The target, a restriction endonuclease from Ignavibacteria or possibly one domain of it, has this sequence: MELEIETLQKVLNNLVKEYQKNPIEYFYEEDIRADLLIKLRSENIFDIALPITKKNEWLGDYVEILGDVINISGIKAEYPSNTRFDIAYIKPNNEKNHYIFECPFAIEIKLSQKDSKNRDFKLDIEKLLNYKTQHPNFIGIAIDFEQSPVIKKEDLDKNYGNFKMTEFKKGIEISKGLINYFFITKKEIFGGNPKTVTEAYN

The starting binder, a nanobody, has this one: EVQLVESGGGLVQTGGSLRLSCTASGSISNFNFMGWYRQVPGTQYELVAGIFSDGVTRYEDSVKGRFTISRDNAKNTLYLQMNSLKPEDTGMYYCAGLLRGSRAKSWGQGTQVTVSS

Co-folded model of the target and the binder:
Amino acid sequence: MELEIETLQKVLNNLVKEYQKNPIEYFYEEDIRADLLIKLRSENIFDIALPITKKNEWLGDYVEILGDVINISGIKAEYPSNTRFDIAYIKPNNEKNHYIFECPFAIEIKLSQKDSKNRDFKLDIEKLLNYKTQHPNFIGIAIDFEQSPVIKKEDLDKNYGNFKMTEFKKGIEISKGLINYFFITKKEIFGGNPKTVTEAYN
Amino acid sequence: EVQLVESGGGLVQTGGSLRLSCTASGSISNFNFMGWYRQVPGTQYELVAGIFSDGVTRYEDSVKGRFTISRDNAKNTLYLQMNSLKPEDTGMYYCAGLLRGSRAKSWGQGTQVTVSS
Repeated sequence: MELEIETLQKVLNNLVKEYQKNPIEYFYEEDIRADLLIKLRSENIFDIALPITKKNEWLGDYVEILGDVINISGIKAEYPSNTRFDIAYIKPNNEKNHYIFECPFAIEIKLSQKDSKNRDFKLDIEKLLNYKTQHPNFIGIAIDFEQSPVIKKEDLDKNYGNFKMTEFKKGIEISKGLINYFFITKKEIFGGNPKTVTEAYN
Repeated sequence: EVQLVESGGGLVQTGGSLRLSCTASGSISNFNFMGWYRQVPGTQYELVAGIFSDGVTRYEDSVKGRFTISRDNAKNTLYLQMNSLKPEDTGMYYCAGLLRGSRAKSWGQGTQVTVSS
């Protein structure tokens, strides 16, 4: 899992650099989500081995037998169906049915414009935390891209008040702890990657 | 590129046993999946047994209970223990794997297994 997290961190930092270089490239949140999805699916480390069933049509019946195994991308959009993380990495649970998947990490993305509601990003963080309580090894990442040219740390503190935030001068760092949350301004990265609830809140 | 080299094939009587080995030129922990395929002359390749990176194994129905796939990560070697062999098990056996990031399998050269009556 360490190489997957290193690759995720590298891809996210590349996206942040592209955003900060030319924020006008992104009109809608979907533009950022699509760009990230493409970047992650281009990384071969996220491929998963998926068995495919072989059908026996000789007797007019379908029989599930061991067929072939192929690689597919484990990076999915809007997964799982009941939670719908913007982007999820999935792996099969090979001890069970081949089509039962675990979700080692997921990413929620916001593009915050003038007069953005901070409640929606807080809802993303809460969604990731709730999933973590049921899946202790899950790595949740929430990223807010701030489009206002004048936003300062004081504005973020006002909008997102309870979360501890520090500056990440060397780029995003993903932890296997409780949660990872980041606010991307034109010039800076603020956020946290706490291991515990005590570390996450002011 | 990772090379796969099989060994352990040969001639054996019905009811006998063979152990096939497949040694990789690199770490087998980099495979998402490794398996043994067989081909009887005039037929298509069939996946006989496979092992996923998490250690879970899967078997073709005709070999369940008779064949066992295993691996030794320290030796970069995949094994197929074949017991209670039948003439129907005769064929060319290939080691194959899906390297992380590849859409194509890496294949060995194959080893012949012949089961006589």

Numbering runs sequentially along each chain, with no antibody scheme. The site centers on target strands around A49 and V69, flanked by a helix bearing N44 and I45 and a loop bearing N94 and E95. The binder's CDR1 reaches target V69 and N71, while CDR2 spans A49, P51 and the loop. CDR3 runs along target V69 to N71, with binder R103 and K105 forming salt bridges to target D47 and D68.

Every structure and every effect on binding here is computed, not measured in an experiment. Each variant is built on and compared with the current lead, initially the starting binder.

Following F33->N and F52->M, the binder is predicted to bind the target less tightly. Binder F33, in CDR1, rests on target V69, and F52, in CDR2, covers target A49, P51, V69 and N94. The variant cannot be placed with confidence, so its contacts are unknown. Removing aromatic rings from this largely nonpolar patch is a plausible cost, though the blame cannot be divided between the swaps.

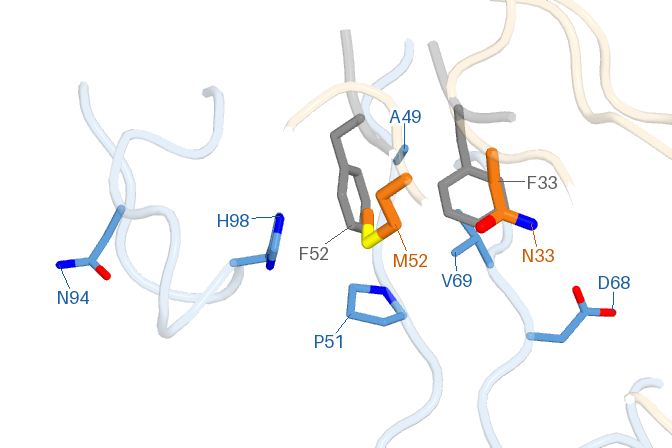
F33->N and F52->M near target A49, P51, V69 and N94, with old side chains gray, new ones orange and target residues blue. In every panel, a dashed line is a polar contact in that particular model; a bond that most other predictions lack is treated as absent in the text.

Against the target, F33->W with D54->I makes for an essentially unchanged binder in the prediction. Binder W33 lies on target V69 as the phenylalanine does, suggesting room for a larger ring. In CDR2, binder residue 54 trades its hydrogen bond to target N94 for packing against H98, while framework L47 loses target L66. Gains and losses may cancel, and the starting binder stays the current lead.

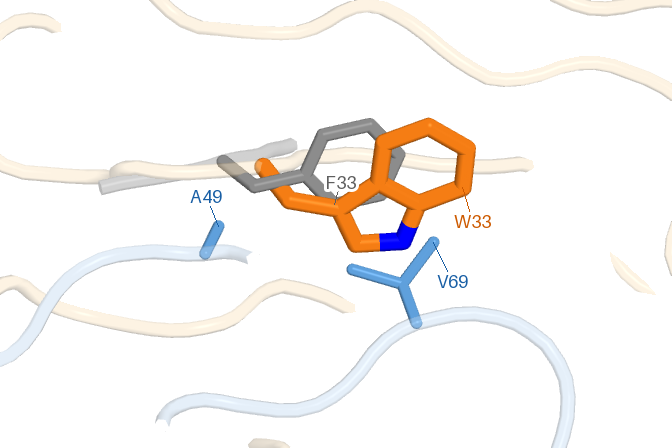
F33->W beside target A49 and V69.

Here is the call for F33->V, F52->L and V56->T: predicted binding is down. Smaller aliphatic groups replace the binder's rings over target V69, and a hydroxyl enters CDR2 where V56 touches target N94 and E95. No reliable pose emerges. Nonpolar character alone may not replace a broad aromatic face, although the threonine could also contribute.

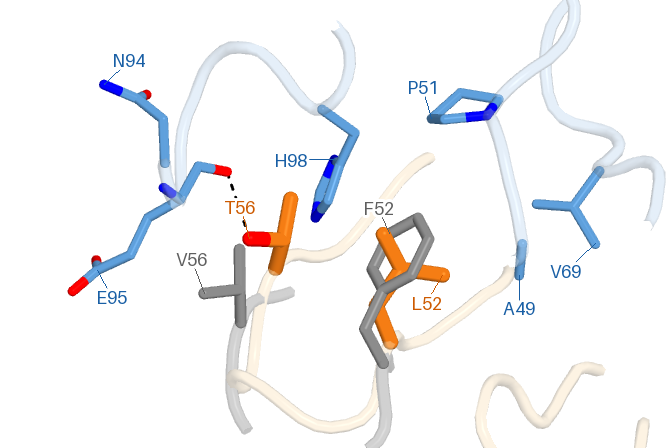
F52->L and V56->T among target A49, P51, V69, N94 and E95.

In the model, S102->G renders the binder stickier toward the target. This CDR3 position hydrogen-bonds to target N71 through its backbone, so the bond survives removal of the side chain. Elsewhere, binder Y37, Y45 and W107 gain packing on target I65, while binder L47 loses target L66. The binder seems to settle a little differently, but the local contact does not explain the gain. This variant becomes the current lead.

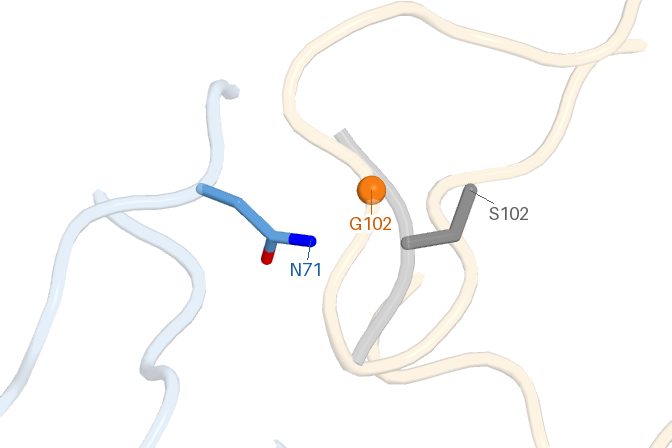
S102->G next to target N71.

With F52->N, the predicted affinity of the binder for the target falls. In the current lead, binder F52 lies against target A49, V69 and H98, and with asparagine there the pose is uncertain. This swap stands alone, so it shows that position 52 matters. A short polar amide is probably a poor cover for alanine and valine side chains.

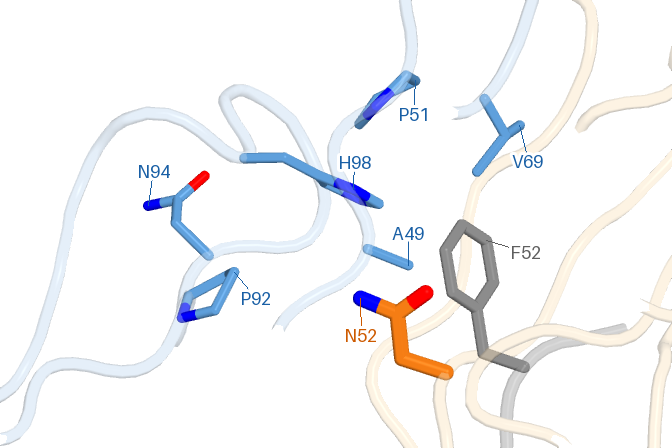
F52->N facing target A49, P51, V69 and H98.

Following N32->Y, the binder is expected to hold the target far less tightly. Binder N32, in CDR1, hydrogen-bonds to target N71 and the backbone of target D47. A small amide can both donate and accept at close range, whereas tyrosine carries its polar group at the far end of a bulky ring. It probably cannot make the same links, though no trustworthy pose is available to check.

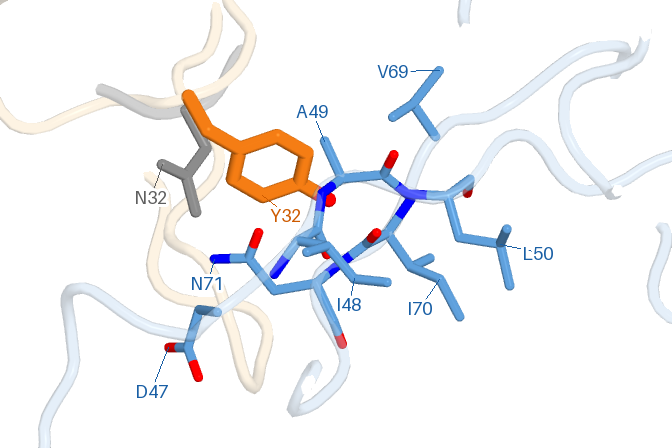
N32->Y, with the variant laid onto the earlier design's pose, near target D47, I48, A49 and N71.

Against the target, G101->T makes for a binder predicted to be about as good. The backbone of binder G101, in CDR3, hydrogen-bonds to target D47, and that of T101 bonds to target N44 instead. One main-chain bond apparently substitutes for another. Glycine is therefore not essential here, but it stays in the current lead.

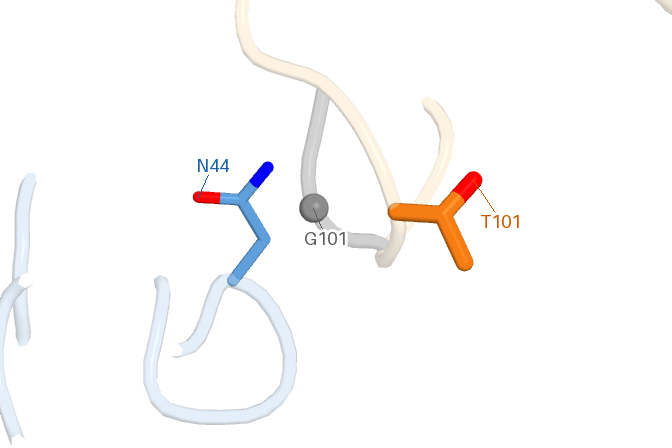
G101->T beside target N44, with the old binder laid onto the new pose.

The call for L98->D is that computed binding is sharply down. Binder L98, in CDR3, sits against target V69, I70 and N71 at the heart of the site. The aspartate variant has no dependable pose. The likely reason is that it removes nonpolar packing and puts a charge where shedding water is costly, close to the target's own acidic D68.

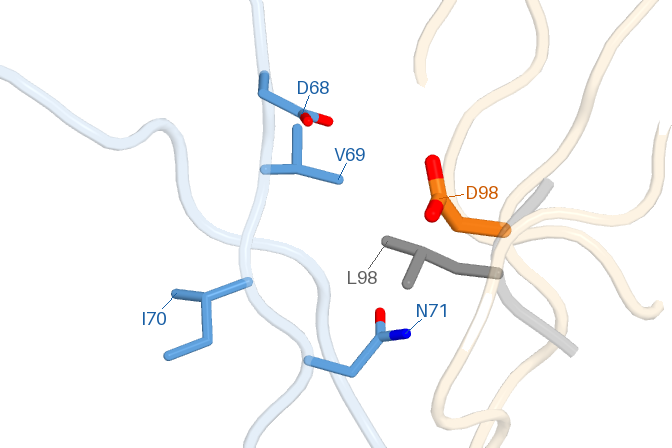
L98->D against target D68, V69, I70 and N71.

N32->P renders the binder much less sticky toward the target in the prediction. Proline has no side-chain group to reproduce the asparagine's hydrogen bonds with target D47 and N71, and it also constrains the CDR1 backbone. Either could matter, and the model settles on no clear arrangement that would tell them apart.

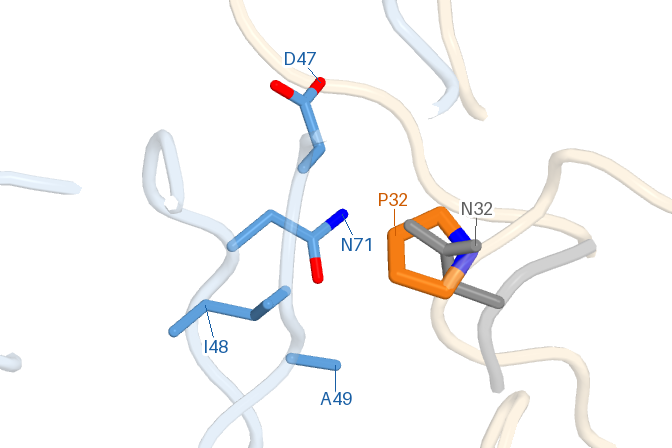
N32->P near target D47, I48, A49 and N71.

With V56->G and R58->I, the modelled affinity rises substantially. In CDR2, binder V56 leans on target E95, whereas glycine only grazes N94 and E95. Binder R58 touches target P51, while isoleucine fits against P51, L66 and H98, a suitable setting for a branched nonpolar side chain.

Binder D54 also gains a hydrogen bond to the backbone of target N94, and binder L47 gains packing on target L66 and D68, though the contacts with target I65 disappear. Less bulk at 56 and better packing at 58 may work together, but this variant cannot separate them. Both swaps enter the current lead.

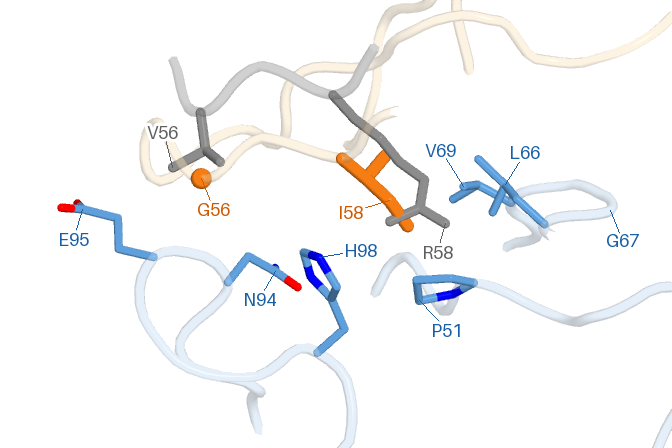
V56->G and R58->I among target P51, L66, N94, E95 and H98.

Following N32->I, D54->L and G101->K, the binder is predicted to grip the target much more weakly. All of these binder positions make hydrogen bonds in the current lead: N32 to target D47 and N71, D54 to the backbone of target N94, and G101 to target D47. Isoleucine and leucine side chains cannot make such bonds. The resulting pose is unreliable, and no single swap can be blamed, although losing N32 fits the earlier results.

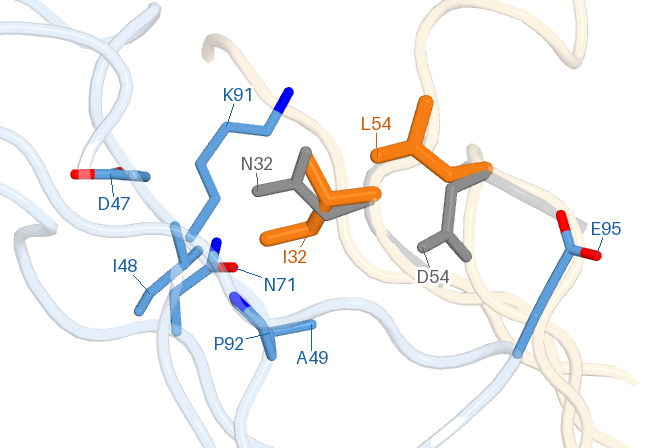
N32->I and D54->L, with the variant laid onto the earlier design's pose, near target D47, N71, P92 and E95.

Against the target, N32->K makes for a worse binder in the model. Lysine keeps a hydrogen bond to target N71 and lies along target I48 and A49, but gives up the backbone of D47. In CDR3, binder L98 loses target I70 and N71, and binder L99 loses its backbone bond to N71. New contacts from binder R103 to target R41 and N44 evidently do not compensate. The longer side chain may nudge CDR3 off the strand, another sign that asparagine's size and bonding pattern suit this spot.

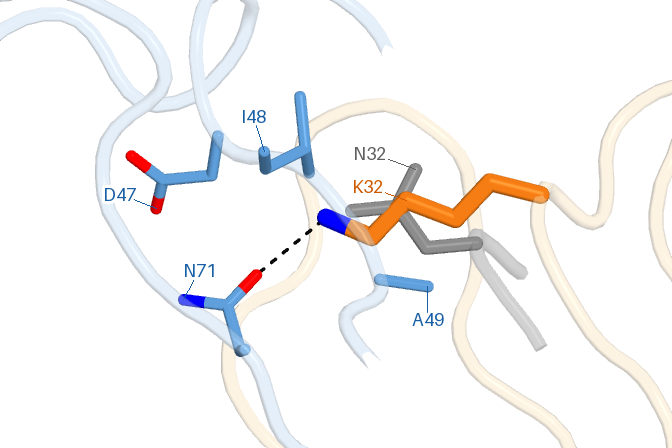
N32->K alongside target D47, I48, A49 and N71.

For G55->M, G56->A and G101->P, the call is that predicted binding is far down. In CDR2, binder G55 only brushes target E95, and methionine finds no lasting partner. Binder A56 presses on target N94, while binder D54 loses its bond to that residue's backbone and I58 loses target H98.

In CDR3, P101 lacks a backbone NH, loses the bond to target D47 and hardly reaches N44. Binder L99 also lets go of target N71, although R103 gains a salt bridge to target D47. Both loops are disturbed, so either could account for the drop.

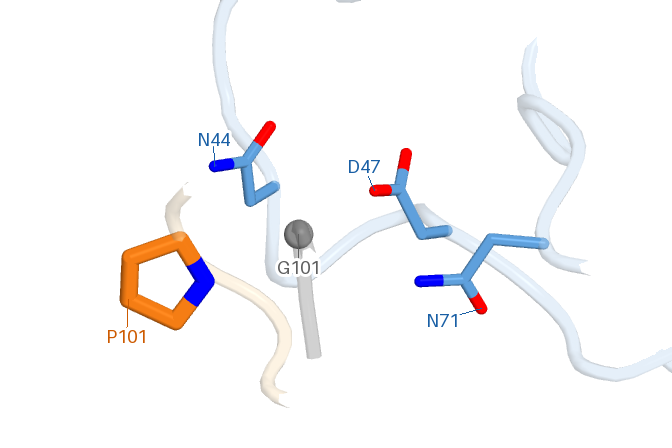
G101->P near target N44, D47 and N71.

Together, S29->L, R100->Y and G102->S render the binder stickier toward the target, as computed. Binder residue 29, in CDR1, has no consistent target contact before or after. In CDR3, R100 rests on target I45, while tyrosine lies against neighboring N44, perhaps offering the helix a flatter surface. Restored S102 keeps the backbone bond to target N71.

Binder N32 adds packing on target I48 and A49, and binder R103 adds a hydrogen bond to the backbone of target N71. No swap can be credited alone, and the earlier gain from glycine at 102 may depend on its surroundings. All three are carried into the current lead.

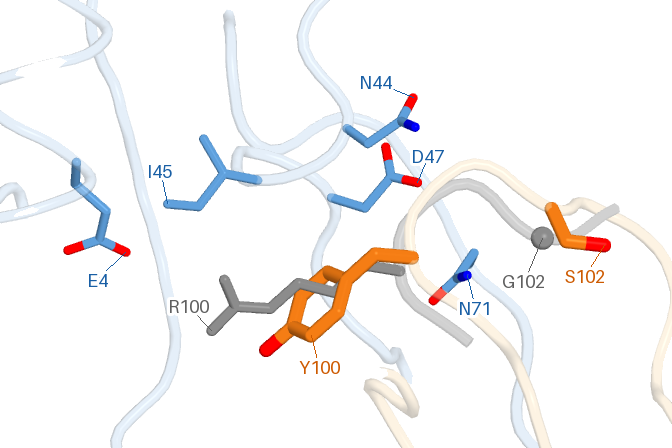
R100->Y and G102->S near target N44, I45, D47 and N71.

With G56->T, the binder's expected affinity falls. Threonine packs against target N94, which glycine scarcely touches. However, binder D54 loses its bond to the N94 backbone, binder T57 its backbone bond to target H98, and binder N32 its packing on target I48. As with alanine, a side chain here seems to hold CDR2 away from the target loop, so an added contact can cost more than it brings.

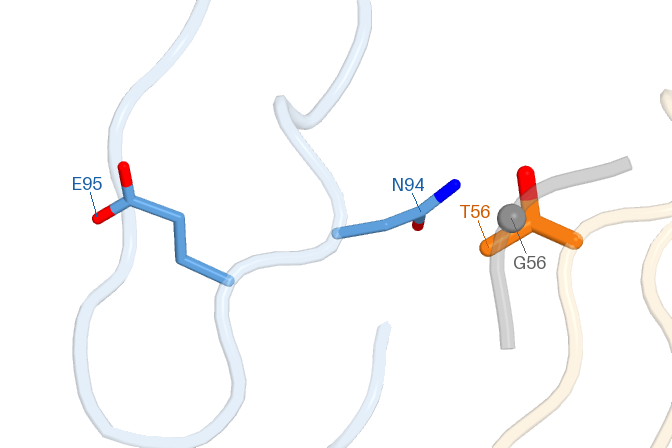
G56->T beside target N94 and E95.

Following F33->P, I58->V and G101->A, the binder is predicted to bind far less tightly. The swaps remove the binder's ring from target V69, shorten the side chain against target P51, L66 and H98, and add a methyl where the binder backbone meets target D47. The model cannot dock this variant convincingly. Since position 101 tolerates threonine, the other swaps are likelier culprits, but neither is isolated.

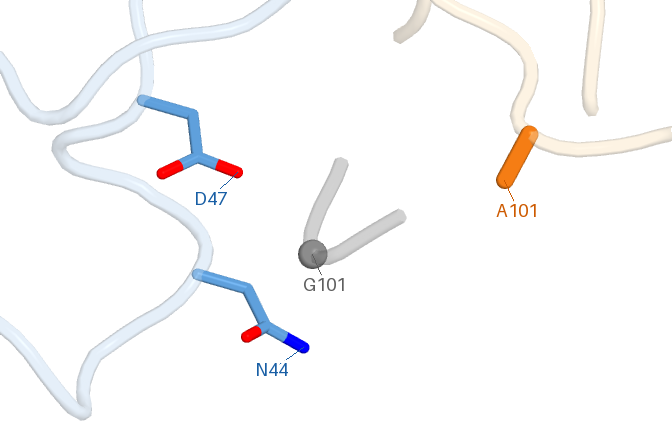
G101->A, with the variant laid onto the earlier design's pose, near target N44 and D47.

Against the target, I58->R, R103->K and K105->P make for a much worse binder by prediction. Binder R58 keeps target P51 but loses L66 and H98. In CDR3, K103 retains the positive charge yet holds none of arginine's contacts with target D47 and N71. P105 touches target L66 but forfeits the salt bridge to D68 and the hydrogen bond to the V69 backbone. Binder Y37, L47 and T57 lose contacts too, so the damage is widespread and cannot be assigned to one swap.

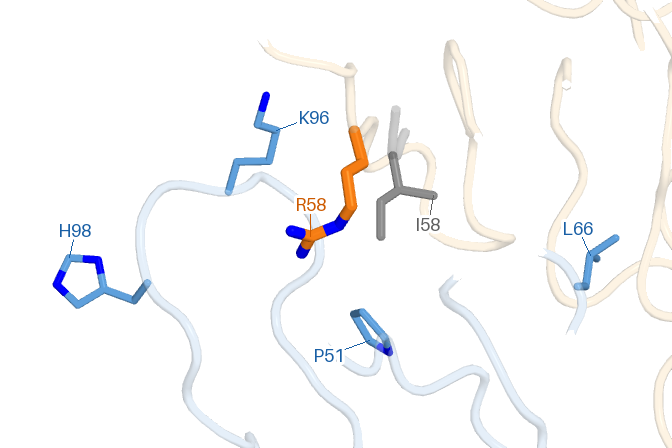
I58->R near target P51, L66 and H98.

The best design overall carries S29->L, V56->G, R58->I and R100->Y, with serine back at 102. It has a confidently modelled interface and is predicted to bind far better than the start.

Its sequence is: EVQLVESGGGLVQTGGSLRLSCTASGSILNFNFMGWYRQVPGTQYELVAGIFSDGGTIYEDSVKGRFTISRDNAKNTLYLQMNSLKPEDTGMYYCAGLLYGSRAKSWGQGTQVTVSS

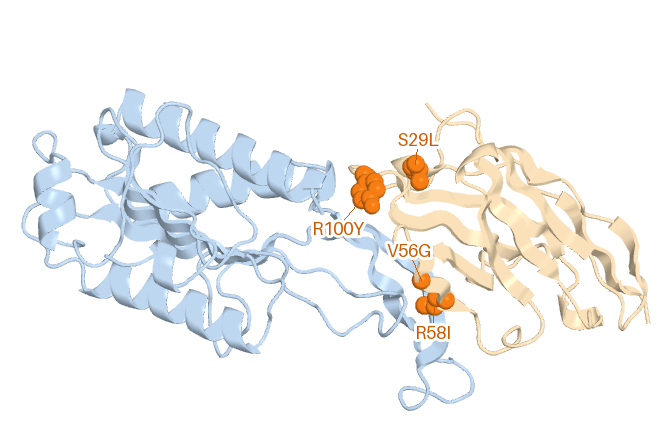
The whole final complex, with the target pale blue, the binder pale orange and side chains that differ from the start as orange spheres.

The predictions favor a binder with a nonpolar center surrounded by well-placed hydrogen bonds. Binder F52 and L98 cover the target surface around A49, V69 and I70, and a polar replacement at either is unfavorable. Binder N32 is the preferred link to target D47 and N71, ahead of tyrosine, proline or lysine. In CDR2, glycine at 56 appears to leave room for the target's N94 loop.

Evidence from combined swaps and modelled contacts also favors an aromatic ring at binder 33 and isoleucine at 58, against target P51, L66 and H98. It supports keeping binder R103 and K105 opposite target D47 and D68, and tyrosine at 100 beside target N44. Binder 101 and 102 work through their backbones and accept some small side chains. The changes to avoid are charge at binder 98, bulk at 32 or 56, loss of the aromatic rings, and prolines where the binder needs to donate hydrogen bonds.